Side-chain replacements in a minibinder against shikimate kinase

The binder covers a surface of Actinomycetota shikimate kinase made up of a largely hydrophobic helical patch, charged residues at its edges, and neighbouring glycine-rich loops, one of which bears a tryptophan. The binder has 68 residues and meets this surface mainly with its first and third helices.

Target sequence: MKSLVLIGPAAAGKSTVGALVAAALGRPFIDLDEVAAAYYEEAGQPLDDLIRHIAHVGLVAAHRWWQPARAHAAVRVIGDHPNTVIAFGAGHSHFEDDVAAEPVHHALADCFVVLLLPAADPEVAHRVLADRCTQERGEGWGGSTFLLDWVRSAQNLALADNVVYTGSRTAGEVADEVVGHVRHDAHR

Starting binder sequence: MYKKLSPEERREIHIEVMDRFLEMYKQGASKEEFEKYIKKFKEDFPEFFPEYASDFEFVFDIFFPKNN

In silico complex, binder last:
């Protein structure tokens, strides 16, 4: 059985929907953001070094520097968890450089990949996700530096076997659609 | 009122805050303790906080992954 990998921008509902899909399919669920610290250490770019890097060169430069750790974590979690529903963090499927992305794209070729977006229009999707982040954080927090890049990611679109537009639906309704896609794929 | 900082002092403060975040994380500080620290920083350096808000947000999300 192929693993199901949920990709998409931050706040798209990947972890919530992923947990519901896993329960419905009777499969384990892994949120990569929750388990990745050890994988980053394997890559020689642990969280300690990332945070110090951000302090010295800024978030954008540090995030680009951190691509090998992000790619390694994505490849390793797929290898460690067959027949599993896996939620990727936004930076685990979208990369600044094509060369950095290649190992992840190869690993995902053996998975069923679903992209979650709030809407097909990138401007609408970005506004919805930015508003969610503001509600969760309060005023004074910026939107994510990378959020629009993640929303309009051509990499994510190319990776997806299915794109699921969440709209105003509940997580349960979105999960039901994703379950349907997984079951349809299993019978092809 | 809040003191005026040179570019070098701003960088030193940023490094110190990031080192403090990491130390708090290693010591097992709660999400609430981090939120309290960030709130205090916003109060002490209101004209400075927007400059680093994205950095703080990103690090906070790494330490306390939310449902995405």

All structures and effects described here are computational predictions, with no laboratory measurement behind them. Each trial modifies the template, meaning the best design so far, and is compared with it.

Trial 1. The replacement is serine 54 to glutamate in binder helix 3, where the serine hydrogen-bonds to target Thr145. The bottom line is poorer predicted binding, and the template is unchanged. The glutamate keeps that bond and rests against target Gly142 and Thr145, so the contacts do not explain the loss. A longer, charged side chain may be costly beside this loop.

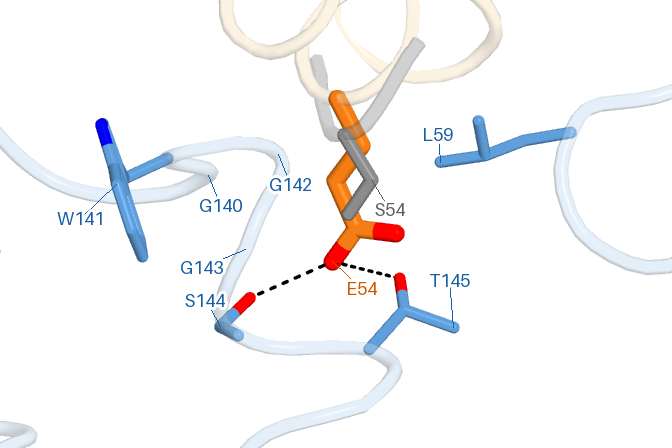
Serine 54 to glutamate near target Gly142 and Thr145, with the old side chain gray, the new one orange and target residues blue. Dashes in these pictures mark polar contacts in a single prediction; the description keeps to bonds found in a majority of the models.

Trial 2. Phenylalanine 49 to serine alters a helix 3 residue that has no lasting contact with the target. After this replacement, the binder shows a loss in predicted affinity, so the phenylalanine stays. The serine makes no lasting contact either, which suggests that the ring may support the binder's own fold.

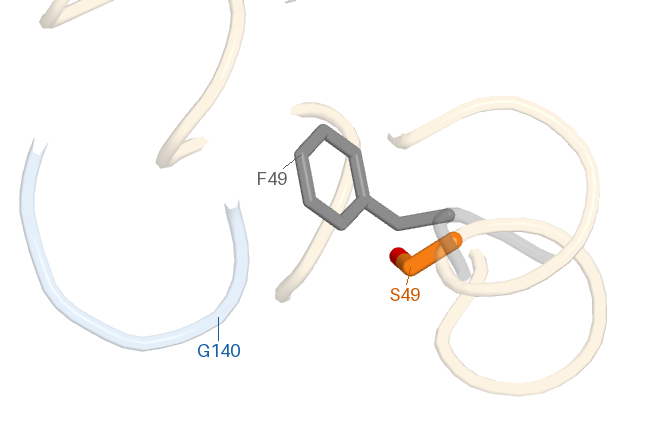
Phenylalanine 49 to serine, shown with target Gly140.

Trial 3. Alanine 53 to glutamine changes a helix 3 residue that grazes target Gly140 and Trp141. Modelled binding is essentially unaltered, and the replacement is not kept. The glutamine hydrogen-bonds to the backbone of target Gly140, while binder His14 loses its bond to the backbone of target Ala55. The two changes may offset each other.

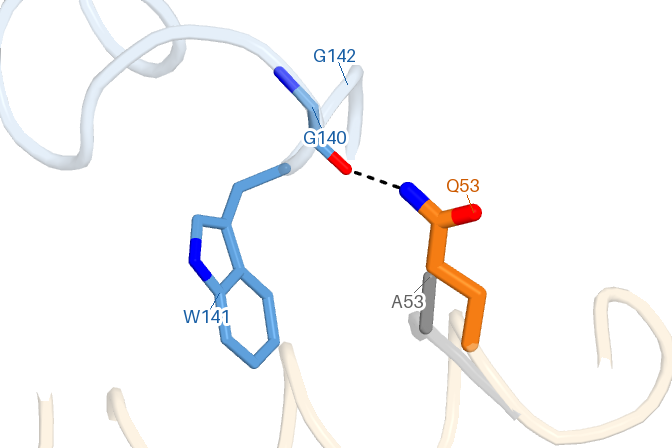
Alanine 53 to glutamine, with target Gly140, Trp141 and Gly142.

Trial 4. Histidine 14 to tryptophan is combined with phenylalanine 49 to tyrosine. The histidine, in helix 1, lies against target Ala55 and hydrogen-bonds to its backbone, while the phenylalanine has no regular target partner. Computed affinity turns out about the same, and neither replacement is retained. The tryptophan touches target Ala55 without the bond, the tyrosine brushes target Gly140 and Trp141, and binder Ser54 gains a bond to the backbone of target Gly143. The individual effects cannot be separated.

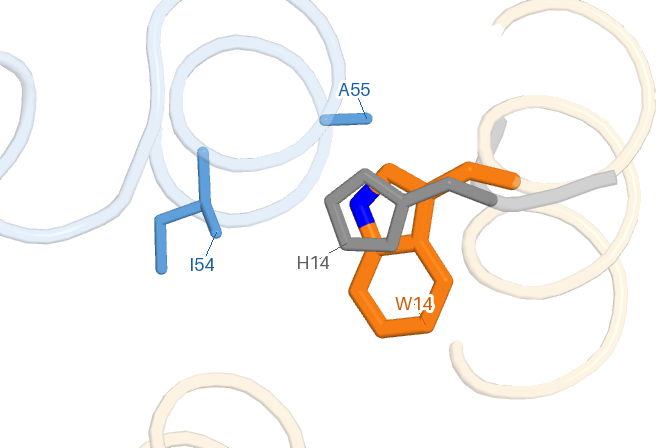
Histidine 14 to tryptophan, with target Ile54 and Ala55.

Trial 5. Leucine 22 to alanine shortens a helix 1 side chain that lies against target Asp48. This counts as a predicted upgrade to binding, and the variant becomes the template. The alanine touches target Asp48, Ile51 and Arg52. Binder Asp19 gains a salt bridge to target Arg52, and binder Met18 and Tyr25 reach target Ile54 and Leu47, respectively, although binder His14 loses its hydrogen bond. The small methyl group probably lets helix 1 settle closer to the target.

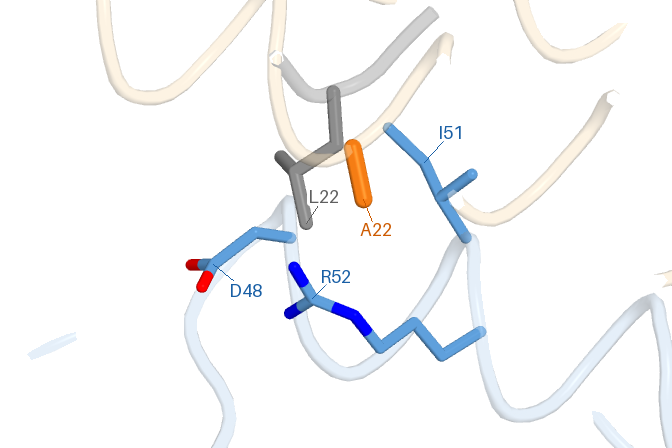
Leucine 22 to alanine, with target Asp48, Ile51 and Arg52.

Trial 6. Phenylalanine 21 to leucine accompanies phenylalanine 58 to tyrosine. The first ring, in helix 1, grazes target Ile51, and the second, in helix 3, sits among target Ile54, Leu59, His63 and Phe146. Predicted binding goes up, and both replacements enter the template. The leucine still only grazes its neighbour, whereas the tyrosine keeps the ring's contacts, adds target Leu50 and hydrogen-bonds to target His63. A hydroxyl finding a polar partner in a hydrophobic pocket is a plausible cause, but neither replacement is tested alone.

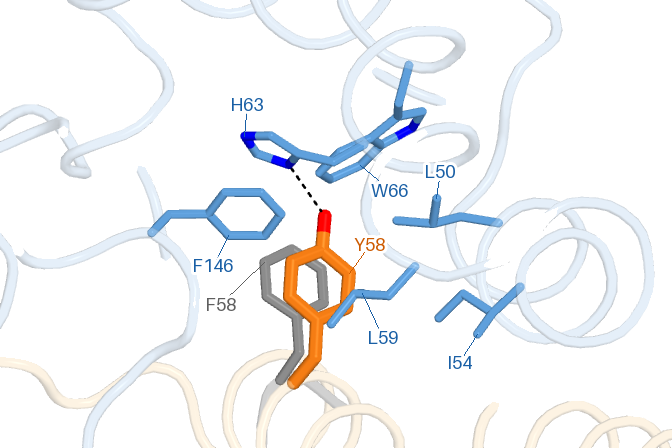
Phenylalanine 58 to tyrosine, with target Leu50, Ile54, Leu59, His63 and Phe146.

Trial 7. Lysine 26 to glutamate is paired with proline 65 to lysine. Binder Lys26, in helix 1, brushes target Asp48, and the proline, in the binder's tail, rests on target Asp33. The net result is poorer predicted binding, and both are discarded. The glutamate forms a salt bridge with target Arg52 but also presses against the like-charged target Asp48, while the new lysine finds no stable partner. Charge repulsion, a looser tail or both could be responsible.

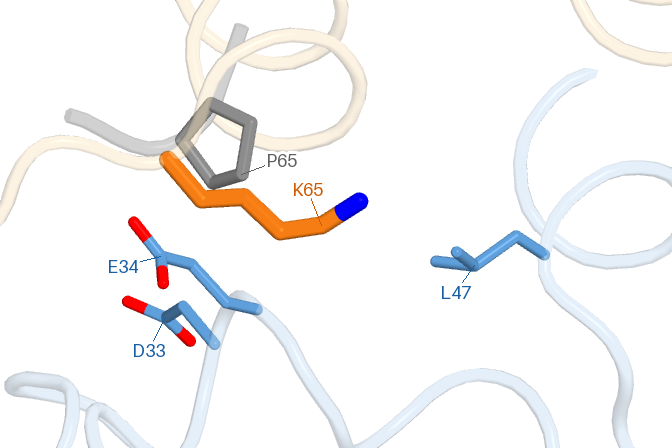
Proline 65 to lysine, with target Asp33, Glu34 and Leu47.

Trial 8. Serine 54 to glutamate is made on the current template, where the serine still hydrogen-bonds to target Thr145. Afterwards the binder shows a loss in computed affinity, so the serine remains. The glutamate bonds to both the side chain and backbone of target Thr145 and touches target Leu59 and Ser144. However, binder Glu57 and Asn68 lose their bonds to the target backbone at Ser144 and Gly13, respectively. Accommodating the longer side chain may disturb the fit elsewhere.

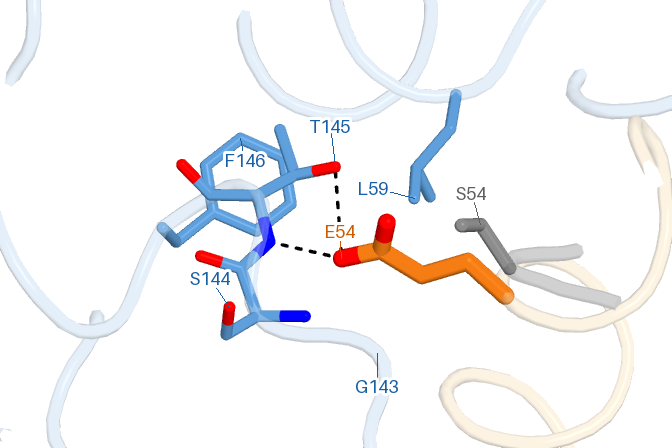
Serine 54 to glutamate, with target Leu59, Ser144 and Thr145.

Trial 9. Valine 59 to leucine enlarges a helix 3 residue in contact with target Ile51. Modelled binding is impaired, and the valine is kept. The leucine meets the same partner, but neighbouring contacts rearrange, with binder Phe34 leaving target Trp141 and binder Ser54 switching from the side chain to the backbone of target Thr145. The extra length may nudge helix 3 out of position.

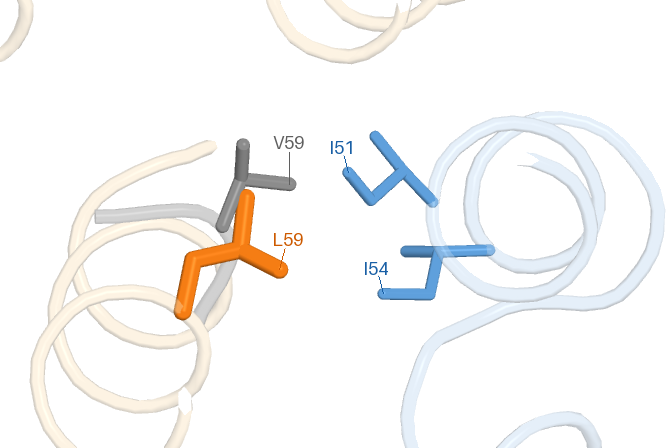
Valine 59 to leucine, with target Ile51 and Ile54.

Trial 10. Alanine 22 to lysine changes the helix 1 residue that meets target Asp48, Ile51 and Arg52. Predicted affinity turns out far lower, and the template stands. The lysine touches the first two but brings its positive charge near target Arg52, which loses its salt bridge with binder Asp19. Both bulk and repulsion probably contribute.

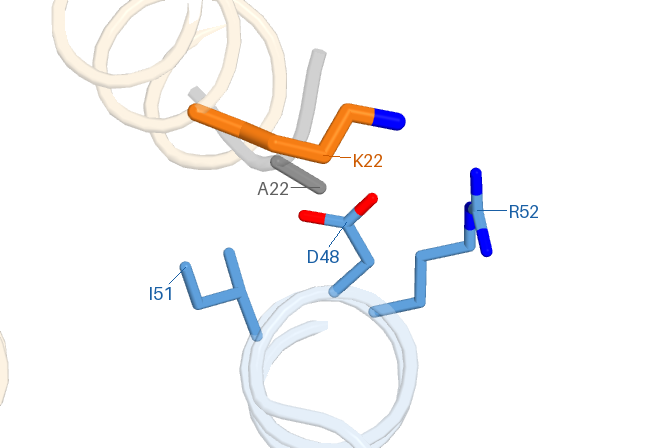
Alanine 22 to lysine, with target Asp48, Ile51 and Arg52.

Trial 11. Alanine 22 to tyrosine puts an uncharged ring at the same site beside target Asp48, Ile51 and Arg52. This amounts to a large downgrade in predicted binding, so the alanine stays. The new ring contacts target Leu47, Asp48 and Ile51, while binder Tyr25 loses its hold on target Leu47 and Ile51. Since leucine, lysine and tyrosine all fare worse than alanine, size is the likely common cause.

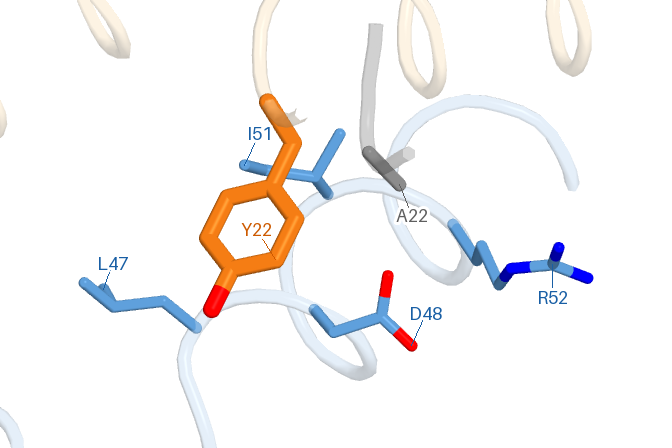
Alanine 22 to tyrosine, with target Leu47, Asp48, Ile51 and Arg52.

Trial 12. Tyrosine 25 to proline replaces a helix 1 ring that lies across target Leu47 and Ile51. Computed binding goes down, and the tyrosine is retained. The proline makes no lasting target contact, and binder Glu23 and Lys26 come near like charges on target Asp48 and Arg52, respectively. Lost hydrophobic contact and proline's tendency to distort helices are both plausible reasons.

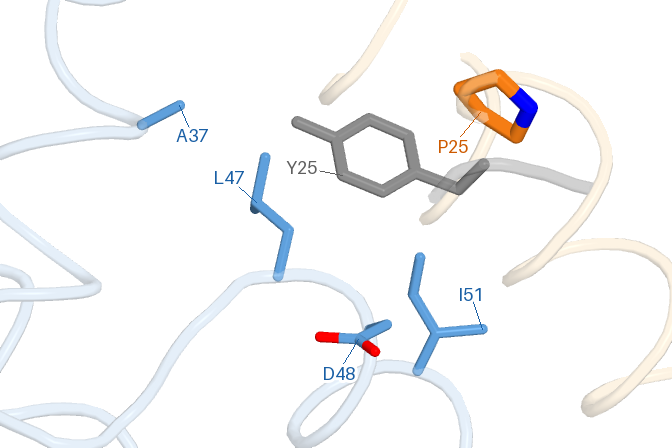
Tyrosine 25 to proline, with target Leu47, Asp48 and Ile51.

Trial 13. Isoleucine 62 to tyrosine alters a helix 3 residue nestled against target Leu47, Leu50 and Ile51. The upshot is much poorer predicted binding, and the template is unchanged. The tyrosine keeps target Leu47 and reaches Trp66 but gives up the other two partners. The large, polar-tipped ring probably fits this aliphatic patch less well than a compact branched chain.

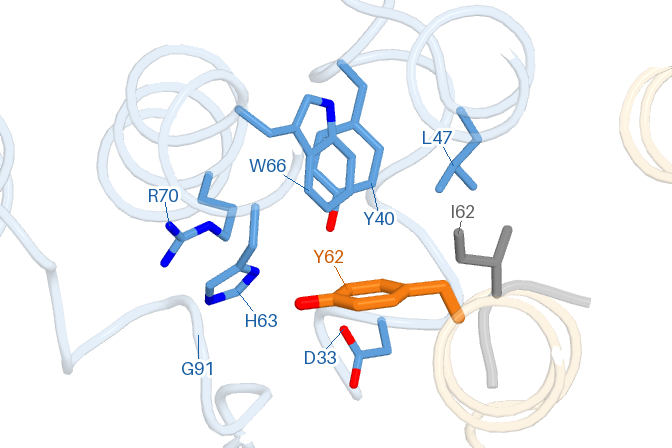
Isoleucine 62 to tyrosine, with target residues including Leu47, His63 and Trp66.

Trial 14. Phenylalanine 56 to lysine replaces a helix 3 ring that rests on target Trp141. After the replacement, the binder shows a loss in expected affinity, so the phenylalanine remains. The lysine only skims the tryptophan, and binder Glu57 loses its bond to the backbone of target Ser144. A flexible, charged chain is presumably a poor substitute for an aromatic face here.

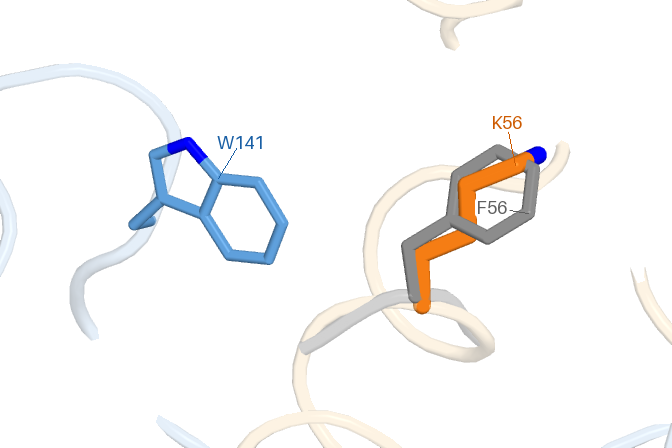
Phenylalanine 56 to lysine, with target Trp141.

Trial 15. Methionine 18 to phenylalanine changes a helix 1 residue that contacts target Ile51, Ile54 and Ala55. Modelled binding is improved, and the variant becomes the template. The ring keeps the same partners, while binder Glu57 trades its salt bridge with target Arg137 for a bond to the backbone of target Gly142. These contacts do not clearly explain the gain, although a rigid ring may fill the hydrophobic patch better than methionine.

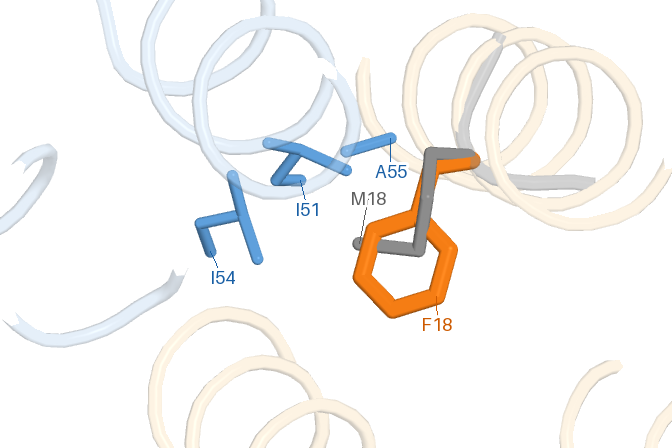
Methionine 18 to phenylalanine, with target Ile51, Ile54 and Ala55.

The best design is the template from trial 15, which carries Phe18, Leu21, Ala22 and Tyr58. It is predicted to bind far better than the starting design, and its interface is modelled with confidence.

Final binder sequence: MYKKLSPEERREIHIEVFDRLAEMYKQGASKEEFEKYIKKFKEDFPEFFPEYASDFEYVFDIFFPKNN

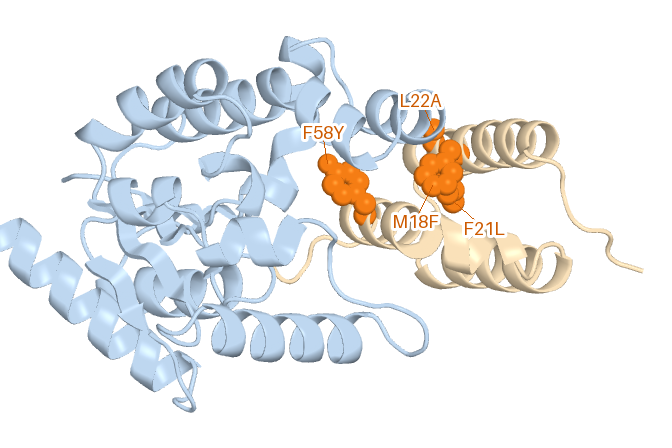
The whole final complex, with the target pale blue, the binder pale orange and side chains that differ from the start as orange spheres.

The predictions favor close hydrophobic coverage of target Leu47, Leu50, Ile51, Ile54 and Ala55. On the binder, this calls for aromatic rings at positions 18 and 25, compact branched chains at 59 and 62, and a small residue at 22, which appears to let Asp19 pair with target Arg52. Binder Tyr58 suits the pocket containing target His63, although its gain is seen only together with binder Leu21.

Along the target's tryptophan-bearing loop, the predictions favor an aromatic residue at binder position 56 against target Trp141, serine at 54 bonded to target Thr145, and a retained ring at 49. Binder Asp61 supplies a salt bridge to target Arg137, but no trial varies it. The changes most strongly disfavored are bulk at binder position 22 and tyrosine at 62. Glutamate at 54, lysine at 56, leucine at 59, serine at 49, proline at 25 and the combination of glutamate at 26 with lysine at 65 also lower predicted binding, even where they add contacts.